Student: The target is a transglycosylase SLT domain-containing protein from Campylobacterales: MKKLLLFLLVVNLGICSEFNHLFIKHGKLNNISPLLLYGIAKTESSLNPNQVARNDNGSYDIGIMQINSIHLPELKSMGYKEKDLFNPDINIGFGAIVLKRCINKWGLNYKALNCYNGKVNNNTYNIKVVSNIANYNKNFNQIIK

The starting design is a 65-residue minibinder: MTVKEWAEETLEQAEKGEATKEELQWVLDNIQVLLSGPPPEDPDDKEALKEIKIIAKKLKKIKAQ

The two are predicted to dock like this:
Amino acid sequence: MKKLLLFLLVVNLGICSEFNHLFIKHGKLNNISPLLLYGIAKTESSLNPNQVARNDNGSYDIGIMQINSIHLPELKSMGYKEKDLFNPDINIGFGAIVLKRCINKWGLNYKALNCYNGKVNNNTYNIKVVSNIANYNKNFNQIIK
Amino acid sequence: MTVKEWAEETLEQAEKGEATKEELQWVLDNIQVLLSGPPPEDPDDKEALKEIKIIAKKLKKIKAQ
């Protein structure tokens, strides 16, 4: 009984890493390192798919990648509703598209990360993203393997 | 763990043949983003970036073989 309970607890902890396969999936689909997607998700929501934050201009950010409500018309044209942004597969997928657009515009550099955050210059967002990747070597192994 | 320590562990894995070319490219992309940023003021951070540049060069060589 106690040994089986400990086994179930270990399996449940393994389930907590399910987002890694989504970072890999959408990284591959968009030709983006999954580490960058992970770093953004960790920075934006601490990997919480239920995160919502309101901005000063009345827009709001939704889900694990904090997708801004300005994107809702585009998401609707793709067949999604606002509530679908709480699904981490859809959220990470759209976040990867937004990051890809930033990379296409600014190149593969710190400005592309800052572009994801909405302000390219005078912004330390890129440092937070890279620091989150570096501080979680265990997460690096989980992401790429 | 520091960014330098992360890069060192990545290099160890690559030297053991434990990383694919795709995985090496993912790591190199992340290092490229890091190195593209404004230079740090802290001398320890400056030294760490020099070491990370050396590690990136070694990773590129391993990926190319």
């Amino acid at each position: 009984m106690k040994k089986l309970l400990l086994f179930l607890l270990v399996v449940n902890l393994g389930i907590c890493s399910e987002f890694n396969h989504l970072f890999i999936k959408h990284g591959k689909l968009n030709n983006i390192s999954p580490l960058l997607l992970y770093g953004i998700a960790k920075t934006e929501s601490s990997l919480n798919p239920n995160q919502v934050a309101r901005n000063d201009n009345g827009s709001y950010d939704i889900g694990i990648m904090q997708i801004n409500s300005i994107h809702l018309p585009e998401l609707k044209s793709m067949g999604y509703k606002e509530k679908d942004l709480f699904n981490p597969d859809i959220n990470i997928g759209f976040g990867a598209i937004v990051l890809k657009r930033c990379i296409n515009k600014w190149g593969l550099n710190y400005k592309a990360l800052n572009c994801y955050n909405g302000k390219v210059n005078n912004n330390t967002y890129n440092i937070k993203v890279v620091s989150n990747i570096a501080n979680y070597n265990k997460n690096f192994n989980q992401i790429i393997k | 763990m520091t960014v330098k320590e992360w890069a060192e562990e990545t290099l160890e894995q690559a030297e053991k043949g434990e990383a694919t070319k795709e995985e090496l490219q993912w790591v190199l992309d992340n290092i490229q983003v890091l190195l593209s940023g404004p230079p740090p003021e802290d001398p320890d951070d400056k030294e760490a970036l020099k070491e990370i540049k050396i590690i990136a060069k070694k990773l590129k060589k391993i990926k190319a073989q």

Where do they meet?

Tutor: The binder's second helix lies across a largely hydrophobic target surface that includes Pro34, Leu36, Leu108, Leu113, Val130, Ile133 and Ile144. Its first helix adds contacts around the target's Ala134. Every structure and outcome here comes from computed predictions, with nothing measured.

Student: Taking the best design so far as the baseline, would I regret ordering W26H/V33I?

Tutor: Probably; predicted binding gets worse. The binder's Trp26 covers the target's Lys28, Ser33, Pro34 and Ile144, while its Val33 nestles among the target's Leu36, Leu108, Asn109 and Leu113. Histidine offers less surface and isoleucine needs more room. Either could matter, but the mutant has no reliable placement to inspect.

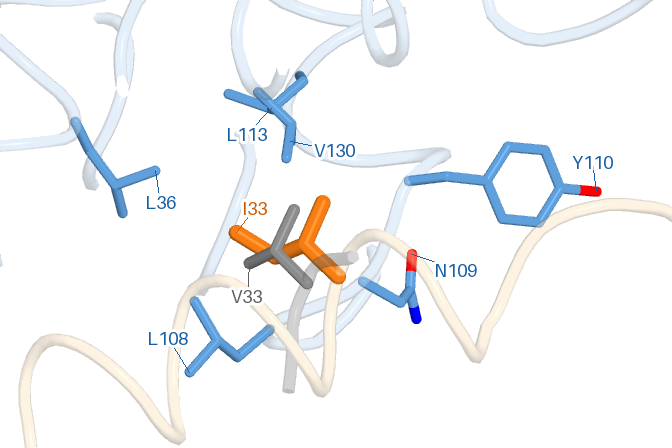
V33I near the target's Leu36, Leu108 and Leu113, with the old side chain gray, the new one orange and target residues blue. Only one of the repeated predictions is pictured each time, with dashes for its possible hydrogen bonds; the text follows the consensus of the predictions, so the two can differ.

Student: Is the binder improved by T10D/N30Q?

Tutor: It appears not; predicted binding worsens sharply, and the pose becomes uncertain. The binder's Asn30 rests against the target's Ile133, where a longer polar side chain may fit poorly. Thr10 has no consistent target contact, but aspartate there could weaken the binder's first helix.

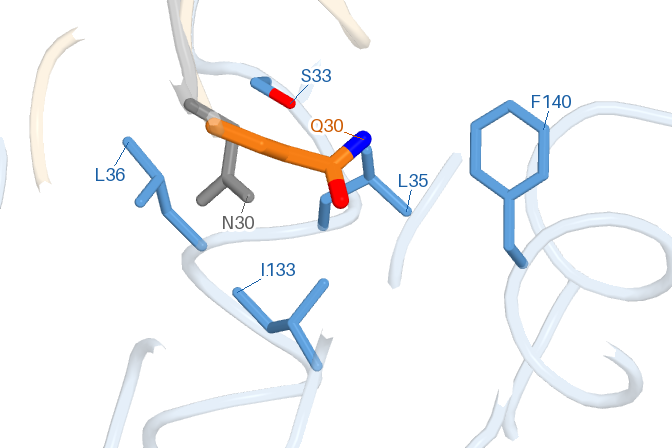
N30Q overlaid on the baseline pose, near the target's Leu35, Leu36 and Ile133.

Student: Should I expect Q13S/V33R to leave binding intact, or change it?

Tutor: Expect a large change for the worse. The binder's Gln13 only grazes the target's Asn141 and Lys145, so I suspect Arg33, which would bring a long, charged side chain in among the target's leucines. No trustworthy pose emerges to confirm that.

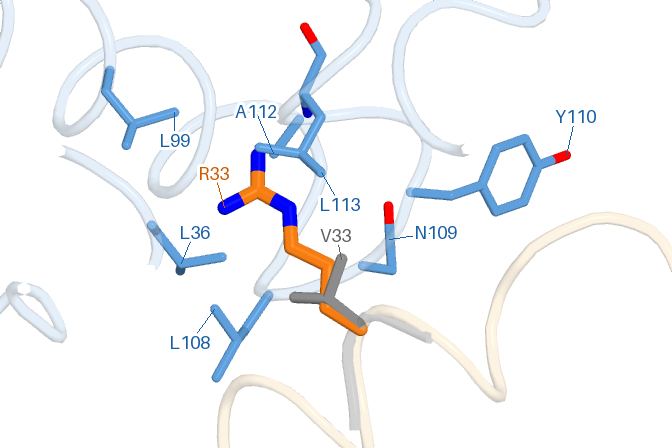
V33R overlaid on the baseline pose, near the target's Leu36, Leu108 and Leu113.

Student: Is E22D/Q32L an upgrade?

Tutor: No, a steep predicted downgrade, with no dependable pose. The binder's Gln32 touches the target's Leu108 and hydrogen-bonds to its backbone, a bond leucine's side chain cannot make. Shortening the binder's Glu22 may also draw its charge away from the target's Lys28, which it just brushes. I cannot separate the two effects.

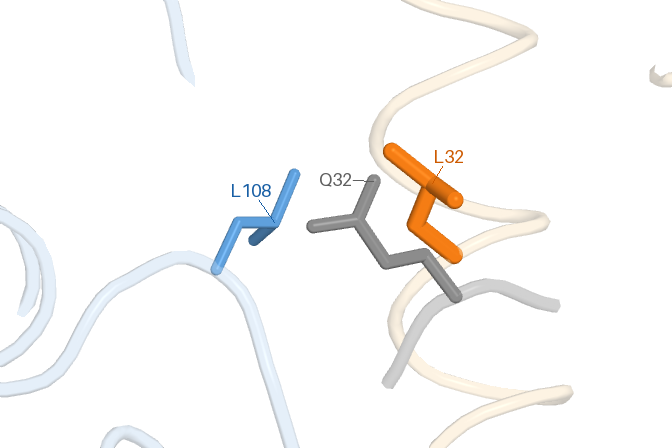
Q32L beside the target's Leu108.

Student: Is T10L/W26E something I'd regret ordering?

Tutor: Probably; modelled binding is much weaker and the placement unresolved. The binder's Thr10 has no steady contact to lose, but Trp26 has a broad footprint. Glutamate would replace its ring with a charge beside the target's nonpolar Pro34 and Ile144, which seems the likelier problem.

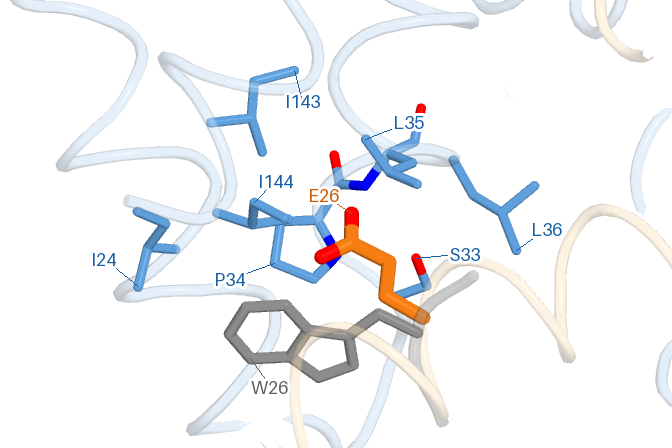
W26E overlaid on the baseline pose, near the target's Pro34, Leu35 and Ile144.

Student: Does W26D/Q32R improve the binder?

Tutor: Apparently not; predicted binding falls a long way, and the docking is unclear. One might hope the binder's Asp26 would pair with the target's Lys28, but it is too small to cover what tryptophan covers. Arginine in place of the binder's Gln32 may also disturb the hydrogen bond to the target's Leu108.

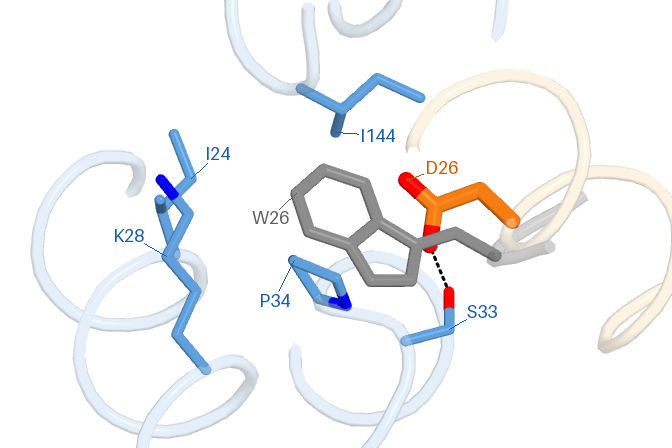
W26D near the target's Lys28, Pro34 and Ile144.

Student: Should I expect Q13K/W26Y to change binding?

Tutor: Yes, much for the worse in the prediction, with no settled pose. Tyrosine keeps an aromatic ring at binder position 26, but may not span the target's Pro34 and Ile144 as tryptophan's fused rings do. The binder's Lys13 could also be repelled by the target's Lys145, so the cause is open.

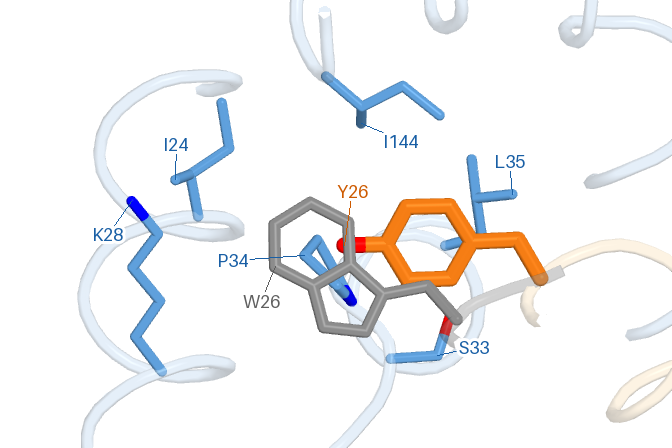
W26Y near the target's Lys28, Pro34 and Ile144.

Student: Is E22Q/S36L an upgrade?

Tutor: No, a major computed downgrade. The binder's Ser36 sits against the target's Asn109 and hydrogen-bonds to the backbone of Tyr110. Leucine is bulkier and has no hydroxyl, while the binder's Gln22 gives up the charge near the target's Lys28. Both are plausible costs, though the mutant's pose is too doubtful to check.

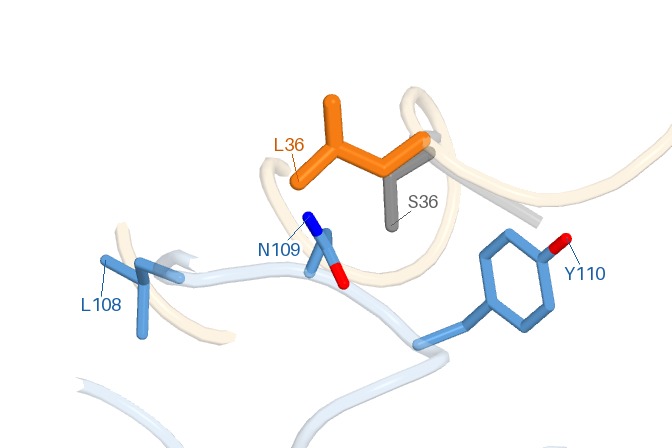
S36L overlaid on the baseline pose, near the target's Leu108, Asn109 and Tyr110.

Student: Would I regret ordering E9Y/S36W?

Tutor: Probably; predicted binding drops. The binder adopts a different pose, with its Trp36 against the target's Leu36, Leu108, Asn109, Tyr110 and Val130, but without serine's hydrogen bond. Its Tyr9 reaches the target's Leu4 and Leu5, whereas Glu9 had no steady partner. The added hydrophobic contact apparently fails to make up for the original fit.

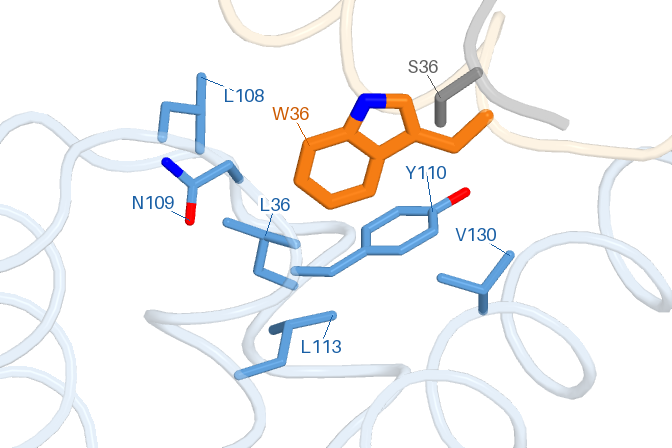
S36W with the old binder overlaid on the new pose, near the target's Leu36, Asn109 and Tyr110.

Student: Is the binder improved by E23W/Q32Y?

Tutor: It appears not; predicted binding hardly changes. The binder's Glu23 touches only the target's Ile144, while Trp23 also reaches Leu35, Phe140 and Asn141, hydrogen-bonding to the last. However, the binder's Tyr32 loses glutamine's hold on the target's Leu108, and its Val33 slips off the target's Leu36. Gains and losses may cancel, so the baseline stays.

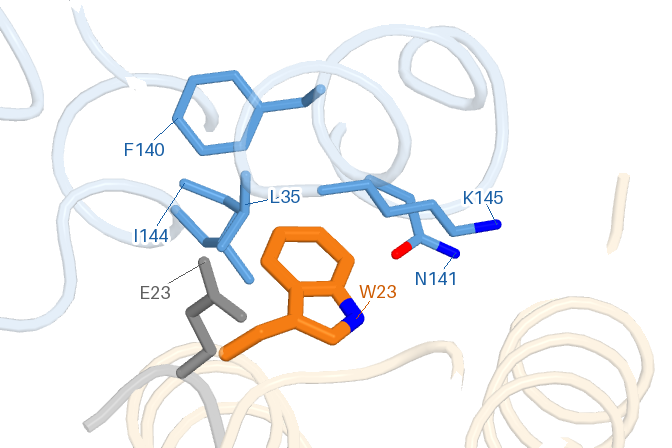
E23W near the target's Phe140, Asn141 and Ile144.

Student: Should I expect A19L/D45K to leave binding intact, or change it?

Tutor: Expect it to change greatly for the better, so both edits enter the baseline. In a binder loop, Leu19 just reaches the target's Ile144, where alanine had no steady contact. Position 45, in the binder's third helix, stays clear of the target with either charge. These contacts don't explain so large a gain, and neither edit can claim it alone.

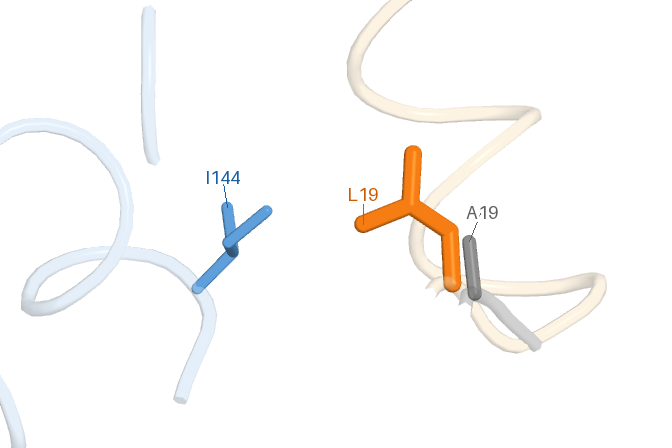
A19L beside the target's Ile144.

Student: Is W6L/V33F an upgrade on that?

Tutor: No, a severe predicted downgrade, without a credible pose. In this baseline the binder's Trp6 lies against the target's Ala134 and Phe140, and leucine would cover less. Phenylalanine is hydrophobic like the binder's Val33, but may be too big for the space between the target's Leu36 and Leu113.

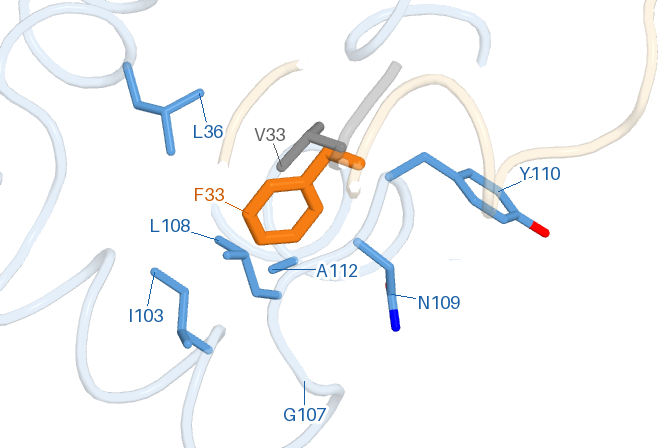
V33F overlaid on the baseline pose, near the target's Leu36, Leu108 and Asn109.

Student: Is E23D/P38Q an order I'd regret?

Tutor: Probably; computed binding is far poorer, and the placement is in doubt. The binder's Pro38 leans on the target's Tyr110. Proline suits aromatic faces and stiffens loops, and glutamine would sacrifice that compact ring. The binder's shorter Asp23 may also lose touch with the target's Ile144.

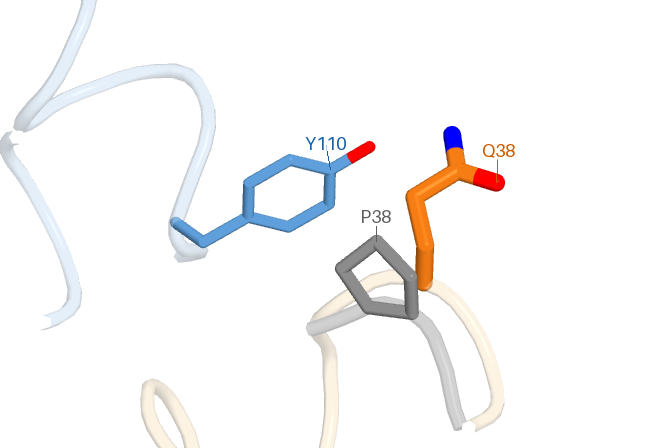
P38Q overlaid on the baseline pose, beside the target's Tyr110.

Student: Does V33Y/P38M make a better binder?

Tutor: It appears not; predicted binding deteriorates badly, leaving no convincing pose. Tyrosine brings bulk and a hydroxyl to the leucine-lined spot that the binder's Val33 occupies. Methionine keeps binder position 38 nonpolar beside the target's Tyr110, but lacks proline's rigidity. Either could be responsible.

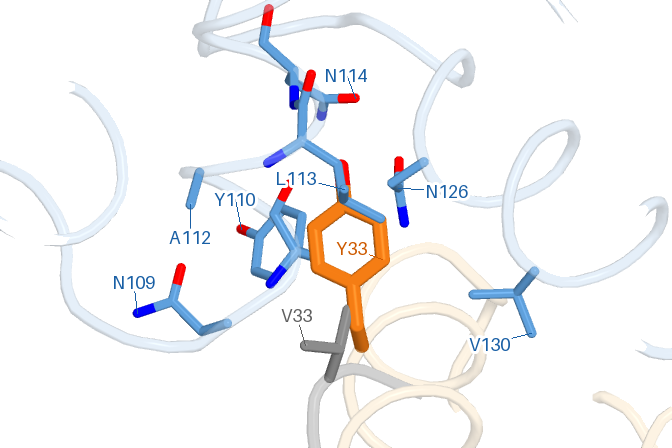
V33Y overlaid on the baseline pose, near the target's Tyr110, Leu113 and Val130.

Student: Should I expect N30V/L59I to alter binding?

Tutor: Yes, a large predicted change for the better, and both edits are carried forward. Where the binder's Asn30 meets only the target's Ile133, Val30 also meets Leu35 and Leu36. A compact nonpolar side chain seems to suit this greasy patch, consistent with the poor showing of the glutamine mutant. The binder's residue 59 has no steady target contact before or after, though an indirect contribution remains possible.

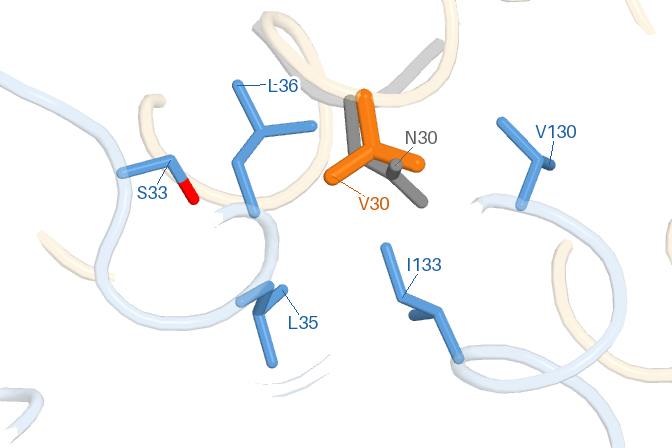
N30V near the target's Leu35, Leu36 and Ile133.

Student: Is M1F/L34I an upgrade?

Tutor: No, more of a predicted sidegrade, so neither edit is kept. The binder's first residue hydrogen-bonds to the target's Asn135 through its backbone, which phenylalanine does too. The binder's Ile34 touches the target's Val130 as leucine does, although its Val3 loses contact with that same residue.

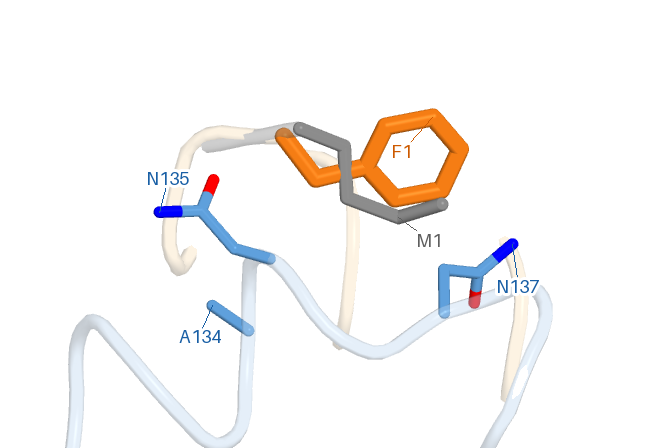
M1F near the target's Ala134, Asn135 and Asn137.

Student: Which design comes out best overall?

Tutor: The one carrying A19L/N30V/D45K/L59I, predicted to bind far better than the start, with a confidently modelled interface: MTVKEWAEETLEQAEKGELTKEELQWVLDVIQVLLSGPPPEDPDKKEALKEIKIIAKKIKKIKAQ

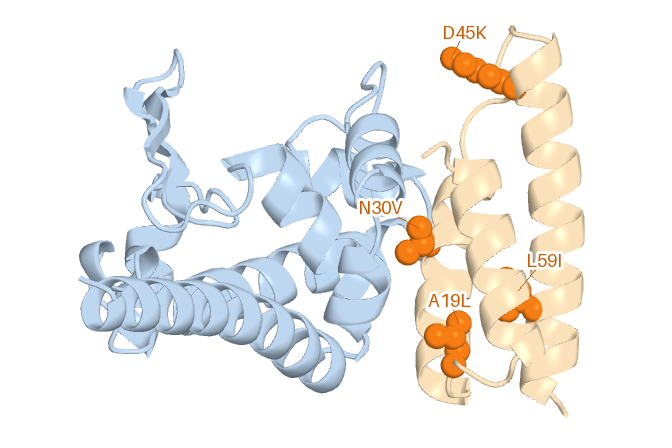
The final complex, with the target pale blue, the binder pale orange and side chains that differ from the start as orange spheres.

Student: So what does this target want from a binder?

Tutor: The predictions favor a closely fitted hydrophobic face on the binder's second helix. That means broad Trp26 over the target's Pro34 and Ile144, compact Val30 against its Leu35, Leu36 and Ile133, and small Val33 among its Leu36, Leu108 and Leu113. Leucine or isoleucine at binder position 34 serves for the target's Val130.

Around that core, they favor keeping the binder's Trp6 by the target's Ile133 and Ala134, and its Pro38 against the target's Tyr110. Polar residues secure the edges: the binder's Gln32 and Ser36 hydrogen-bond to the target backbone, and in the final model its Glu22 forms a salt bridge with the target's Lys28 and its Gln13 bonds to the target's Asn141. Leu19 and Lys45 are worth retaining together in the binder, though their predicted benefit is unexplained.

They argue against shrinking or charging binder position 26, enlarging 33 or 36, putting a long polar side chain at 30, and replacing Pro38. Since every edit comes paired with another, these preferences for individual positions remain inferences.